# A helical minibinder for ScpB

This site asks a binder to cover a largely hydrophobic groove between helices while accommodating the charged side chains and backbone polar groups along its rim. The target is ScpB, a subunit of the SMC-Scp complex, from the Patescibacteria group.

Target sequence: MNSKQQKIESLLFYKNEPVSFSWLAKQLSLDTKDIQEEVYSMRDLYLDRGITLVITEDKVTLMTAEISQKMIEHLENSEDARDLSKQALETLAIILYNKKITKSELDYIRGVNSMFILRNLRMRGLIEKKVNVMDKRSPLYIATPELFAFLGIQSSDDLEYFEDAQEKLEEIQKQYQEEQAHDDL

Starting binder: RFVFDDEGLPEDIEELAAELDELREDALNSEEGRQEYIAVILIYVLARAQKRINQRRRRRREEEEEEEEEE

Computed backbone of the complex, before any changes:
């Protein structure tokens, strides 16, 4: 790990939240392209560790590695889930009322990239990733039995306003699909 | 259904966010409270999304009008 990578790791650990490549570049007085190259090369340094990099087109953070998923899920079951962030609860609400949703559809509703929050919620055992038979490149996210137990429900249908909320979600998703179709000229 | 009738979702996003903050501590202490909080959060998320979409459409329309005047 070179000096630039060591400083990037320190900033990611200090912030403990997703940061932009441009923010990192500013802090280190480097070009954003240089930061992107270093961050992508750092991925291999975490292949056999308990932490890993999670990277989107414009942001990066350190998160727990997949090998720890069952251990973290167990810890979350023994701890109070009341520590969930507002953004986590927003994401869970969308997933619950939609029953199943892709990341791109979720991002459209949220107006922000959901990669980090989806990984966090999955590591906590509150949602799971499911194969999308219609498009294997776009996994579906669904609620887990653990989330249902947290809410005291057996199904999303038990939630208030379920049918009305689904109608509005469907309207927004039609709008998304229309914008996608227009772009596919 | 005050949320989903023809008049649509709540327009005051900040008031709804303040209501969520007031509800959080009590709402998360019981199963009924958690269910209510999740429903209100969904309303907030939908209202925010619709406002963002409407604002984007308004800006696009305004840009088209400006281009026509400059022509």

The binder has 71 residues, and its second helix supplies most of the contacts. All higher residue numbers belong to the target. Every structure and binding effect here is computed, and none is measured. Each mutant is built on and compared with the reference, the best design so far.

## E31D/V45E

Following E31D/V45E, the binder is predicted to hold the target less tightly, so the starting design remains the reference. Val45 lies against the target's Glu90 and Ile94. Glu45 puts a negative charge beside Glu90, and binder Arg48 loses its salt bridge to that residue. Repulsion is a plausible cause, though the shorter Asp31 also gives up target Leu151, keeping only Gly152.

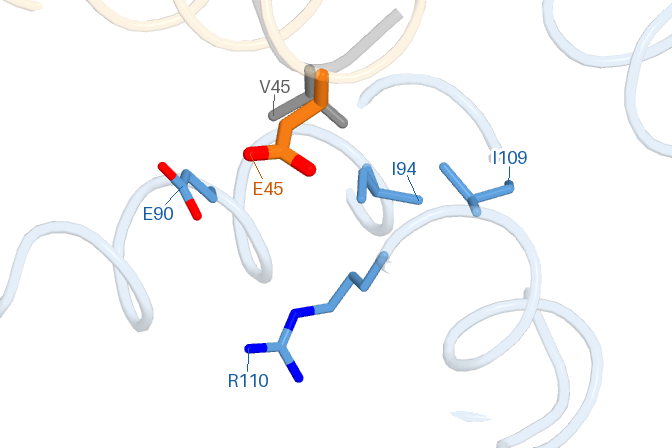
V45E near Glu90 and Ile94, with the old side chain gray, the new one orange and target residues blue. Only one of the repeated predictions is pictured each time, with dashes for its possible hydrogen bonds; a bond that most other predictions lack is treated as absent in the text.

## R34L/R57S

For R34L/R57S, the modelled interface binds about as well, and the reference stays. Leu34 cannot make the arginine's hydrogen bond to the target's Phe150 backbone, but it touches both Phe150 and Leu151, which may compensate. Ser57 loses contact with target Gln175. Neither arginine appears essential.

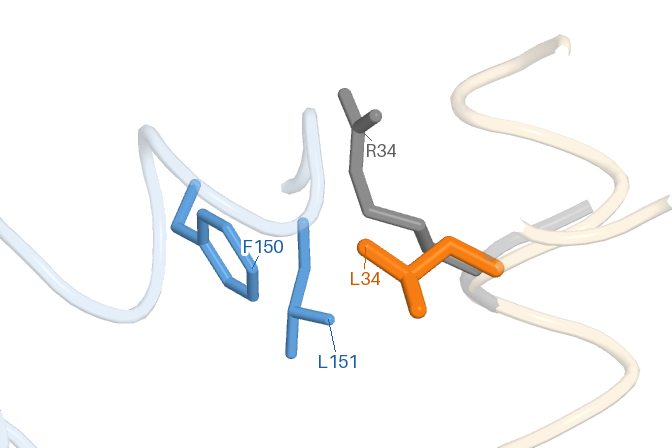
R34L beside target Phe150 and Leu151.

## L42K/Y44F

Predicted engagement of the L42K/Y44F mutant fades sharply, and it is dropped. No reliable bound arrangement emerges, so only the old contacts offer clues. Leu42 nestles among target Ala93, Ile94, Tyr97 and Ala165, where burying a charge is probably costly. Tyr44 lies against target Lys86, and the effect of removing its hydroxyl cannot be separated out.

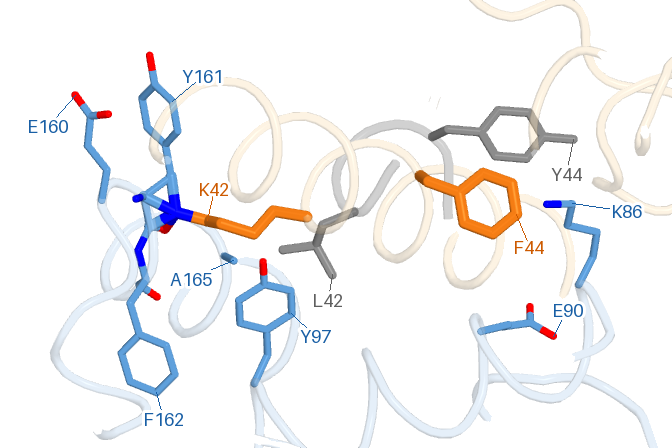
L42K/Y44F with target residues including Lys86, Tyr97 and Ala165.

## R24Y/R57K

With R24Y/R57K, the binder is expected to bind more tightly, and this mutant becomes the reference. In the first helix, Tyr24 preserves the arginine's hydrogen bond to the target's Leu84 backbone and adds contact with Lys86 and Leu89. Binder Ile38 also gains Leu96 and Leu159. Lys57 only grazes target Gln175, making the tyrosine the likelier contributor, although neither replacement is tested alone.

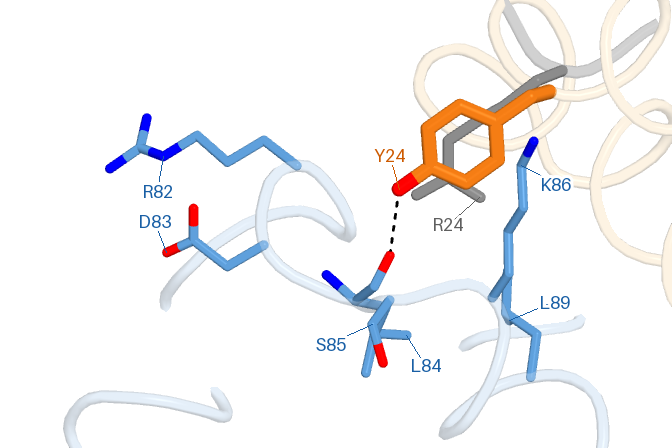
R24Y near target Leu84, Lys86 and Leu89.

## E31F/V45Q

The E31F/V45Q interface is computed to bind far worse, and both replacements are discarded. Phe31 adds target Phe150 to the glutamate's contacts with Leu151 and Gly152. Gln45 hydrogen-bonds to Glu90 but leaves Ile94. Near the binder's N-terminus, Phe4 loses Asp164 and Ala165, and Leu9 loses Lys168. This mix of gains and losses does not readily explain so large a decline.

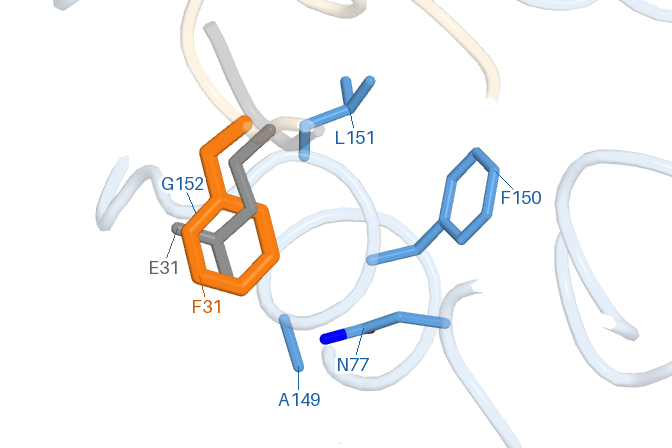
E31F beside target Phe150, Leu151 and Gly152.

## F2H/A39T

Predicted engagement holds steady for F2H/A39T, leaving the reference unchanged. In the N-terminal loop, His2 loses the phenylalanine's contact with target Tyr161. Thr39, in the second helix, goes beyond alanine's glancing contacts to meet Tyr161 and hydrogen-bond to Tyr97. The gain and loss may cancel, or both may be minor.

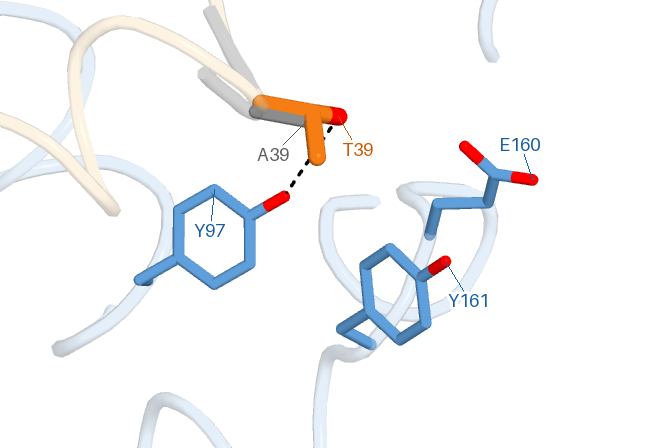
A39T near target Tyr97, Glu160 and Tyr161.

## E31R/V45T

Following E31R/V45T, the binder is expected to bind about as tightly as the reference, which is retained. Arg31 keeps target Leu151, leaves Gly152 and hydrogen-bonds to the Ala149 backbone. Thr45, similar to valine in shape, trades contact with Ile94 for a hydrogen bond to Glu90. The tolerated charge reversal suggests that position 31 need not be acidic.

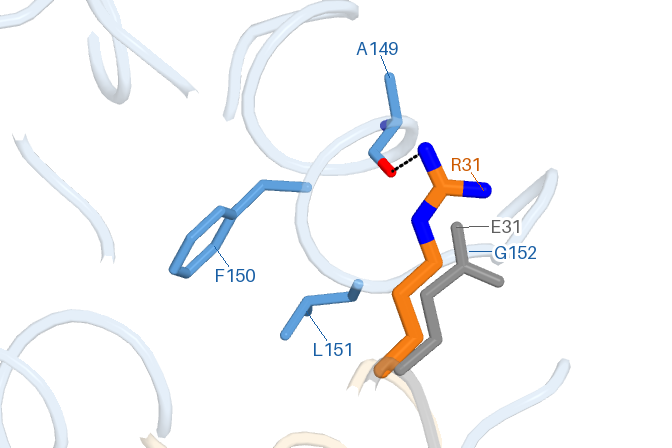
E31R beside the target stretch from Ala149 to Gly152.

## D12Q/V45Q

For D12Q/V45Q, the interface is predicted to bind better, and this mutant becomes the reference. Gln45 hydrogen-bonds to target Glu90 while retaining Ile94, so an uncharged amide seems to suit this partly polar spot. Position 12 makes no lasting target contact before or after, though it could act indirectly. The N-terminus rearranges: Arg1 gains Tyr161 and Phe2 gains Ala165 and Lys168, while Phe4 and Leu9 lose contacts.

Because V45Q also appears in E31F/V45Q, that earlier decline more likely reflects Phe31 or the particular pairing.

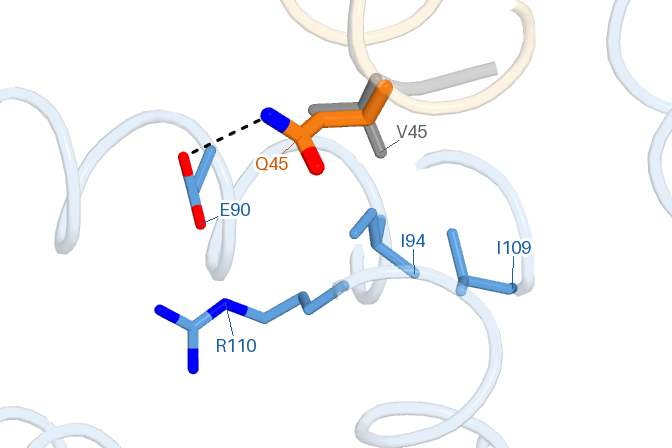
V45Q near target Glu90 and Ile94.

## R1F/L28F

Engagement is predicted to fade with R1F/L28F, so neither replacement is kept. Phe1 loses the arginine's contact with target Tyr161. Leu28 only brushes Arg82 and Leu84, whereas Phe28 reaches Ala81, Leu89 and Phe150. Meanwhile binder Ile38 loses Leu89 and Leu159, and Arg34 loses Leu151. The larger ring may gain its contacts at the expense of the second helix.

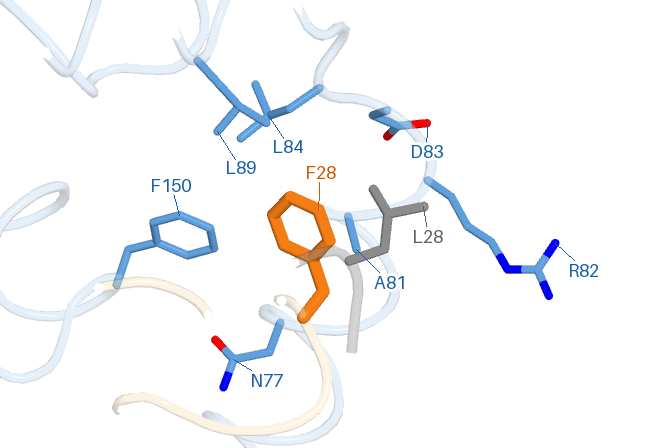
L28F among target residues including Ala81, Leu89 and Phe150.

## R34I/R52Y

With R34I/R52Y, the binder is expected to bind less tightly, and the reference stands. Ile34 keeps target Phe150 and Leu151 but forfeits the backbone hydrogen bond. Arg52 hydrogen-bonds to the backbone of Tyr108 and Ile109, while Tyr52 finds no stable partner. Since leucine is tolerated at 34, losing Arg52 is the likelier cause, though isoleucine's branching could also matter.

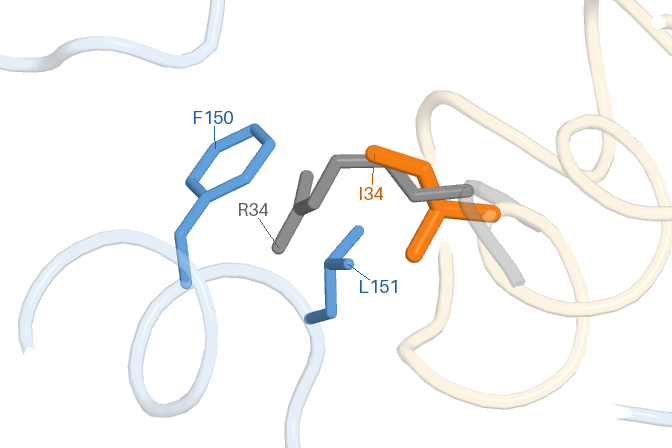
R34I beside target Phe150 and Leu151.

## I38E/L42I

The modelled I38E/L42I interface binds worse, and the mutant is set aside. Ile38 touches target Leu89, Ala93, Leu96 and Leu159. Glu38 keeps the first two and hydrogen-bonds to the Ala93 backbone, probably poor compensation for putting an acid among hydrocarbons. Ile42 preserves the leucine's contacts and adds Ala165, so it looks like the milder replacement.

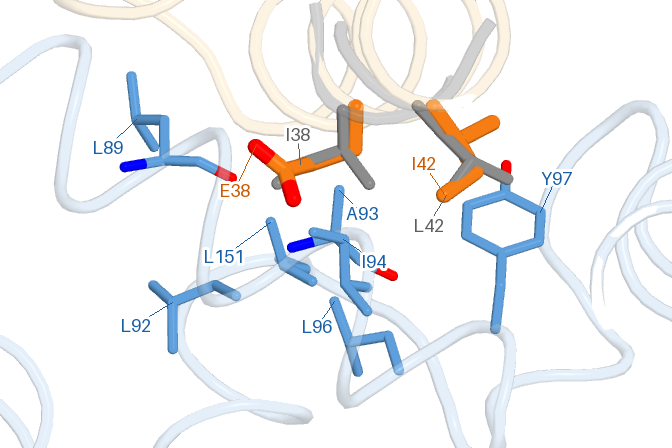
I38E/L42I facing target Leu89, Ala93, Ile94, Leu96 and Tyr97.

## L28R/L42K

Predicted engagement falls steeply for L28R/L42K, which is not carried forward. Arg28 gains a salt bridge to target Asp83, but Lys42 loses Ala93 and Ile94, keeping only Tyr97. Binder Arg1 and Phe2 also lose Tyr161. Both mutants containing Lys42 fare far worse, which points to a need for a nonpolar residue here.

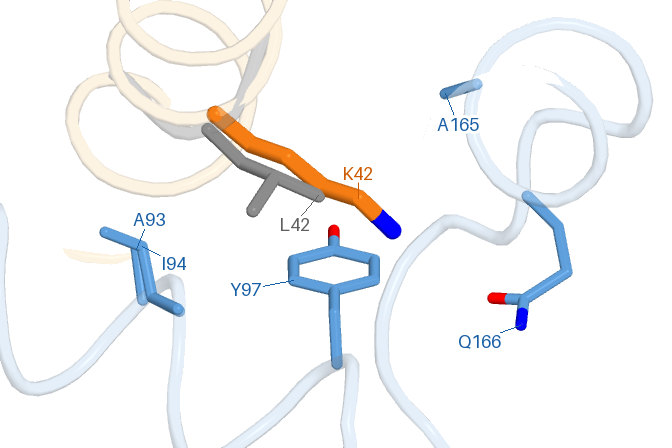
L42K near target Ala93, Ile94 and Tyr97.

## Y24A/L46Y

Following Y24A/L46Y, the binder is predicted to bind much less tightly, and the reference is unchanged. Ala24 gives up the hydrogen bond to target Leu84 and the contacts with Lys86 and Leu89. Tyr46 keeps the leucine's partners Lys168 and Ile172 but loses Leu169. The N-terminal loop shifts, and binder Asp6 comes close to the like-charged Glu171. Either replacement could account for the decline.

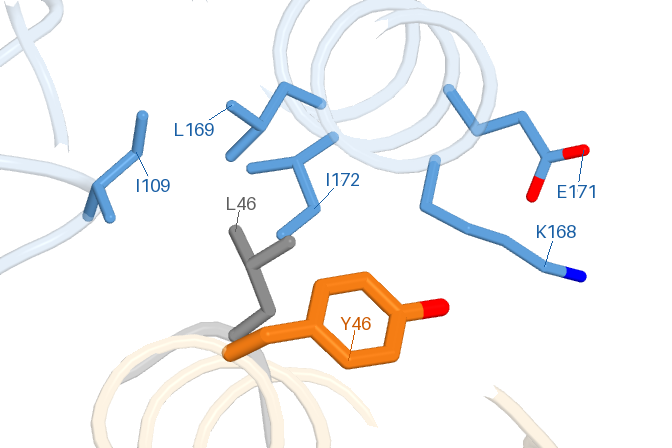
L46Y near target Lys168, Leu169 and Ile172.

## I38R/L42F

For I38R/L42F, the interface is computed to bind far worse, and the mutant is dropped. Its placement is too uncertain to assign new contacts. The original Ile38 and Leu42, a helical turn apart, flank target Ala93. A long charged chain and a bulky ring plausibly disrupt that fit, but their shares are unknown.

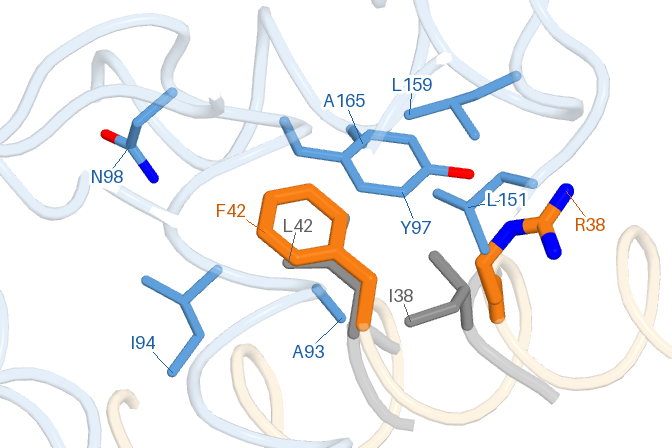
I38R/L42F with target residues including Ala93, Ile94, Tyr97 and Leu159.

## A39K/L46Y

Predicted engagement weakens greatly with A39K/L46Y, so the reference stays. Lys39 keeps target Tyr161 and forms a salt bridge with Glu160, though binder Glu36 now lies near that same acid. Tyr46 retains Lys168, Leu169 and Ile172 and adds Ile109, while binder Ile38 loses Leu159 and Ile43 loses Tyr161. Both Tyr46 mutants decline sharply, suggesting that the ring is too large for the helix to seat well.

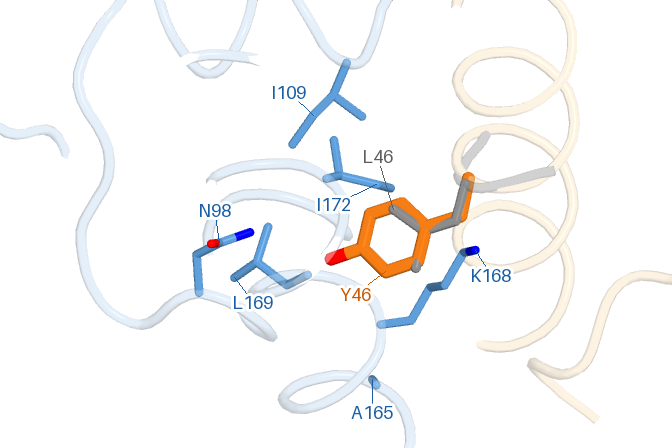
L46Y among target Ile109, Lys168, Leu169 and Ile172.

## The resulting design

The best design is D12Q/R24Y/V45Q/R57K. It has a confidently modelled interface and is predicted to bind better than the starting design.

Final binder: RFVFDDEGLPEQIEELAAELDELYEDALNSEEGRQEYIAVILIYQLARAQKRINQRKRRRREEEEEEEEEE

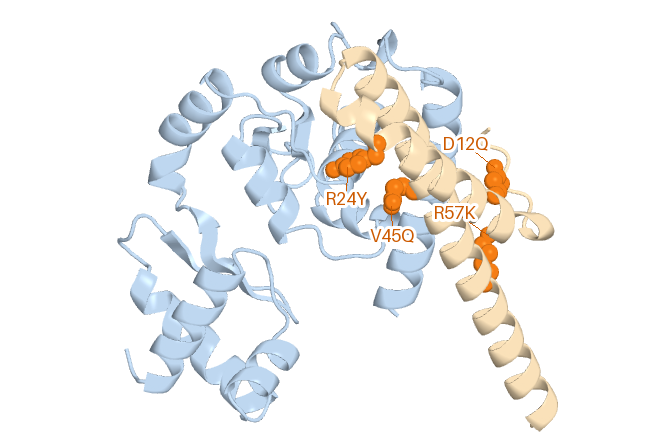
The final complex, with the target pale blue, the binder pale orange and the replaced side chains as orange spheres.

## What the target wants

The predictions favor a core of medium-sized aliphatic side chains on the binder's second helix: Ile38 against target Leu89, Ala93 and Leu96, Leu42 against Ala93, Ile94 and Tyr97, and Leu46 against Lys168, Leu169 and Ile172.

Around that core, they favor side chains that offer hydrogen bonds. Binder Tyr24 and Gln45 combine these with nonpolar contact, at the Leu84 loop and Glu90 respectively, while Arg52 reaches the Tyr108 and Ile109 backbone. Binder positions 34 and 57 appear more permissive.

The predictions disfavor charge at binder positions 38 and 42, an acid at 45, and aromatic rings at 28, 31 and 46, with Phe42 also suspect. All replacements come in pairs, so these preferences are inferences, best supported for avoiding Lys42 and Tyr46.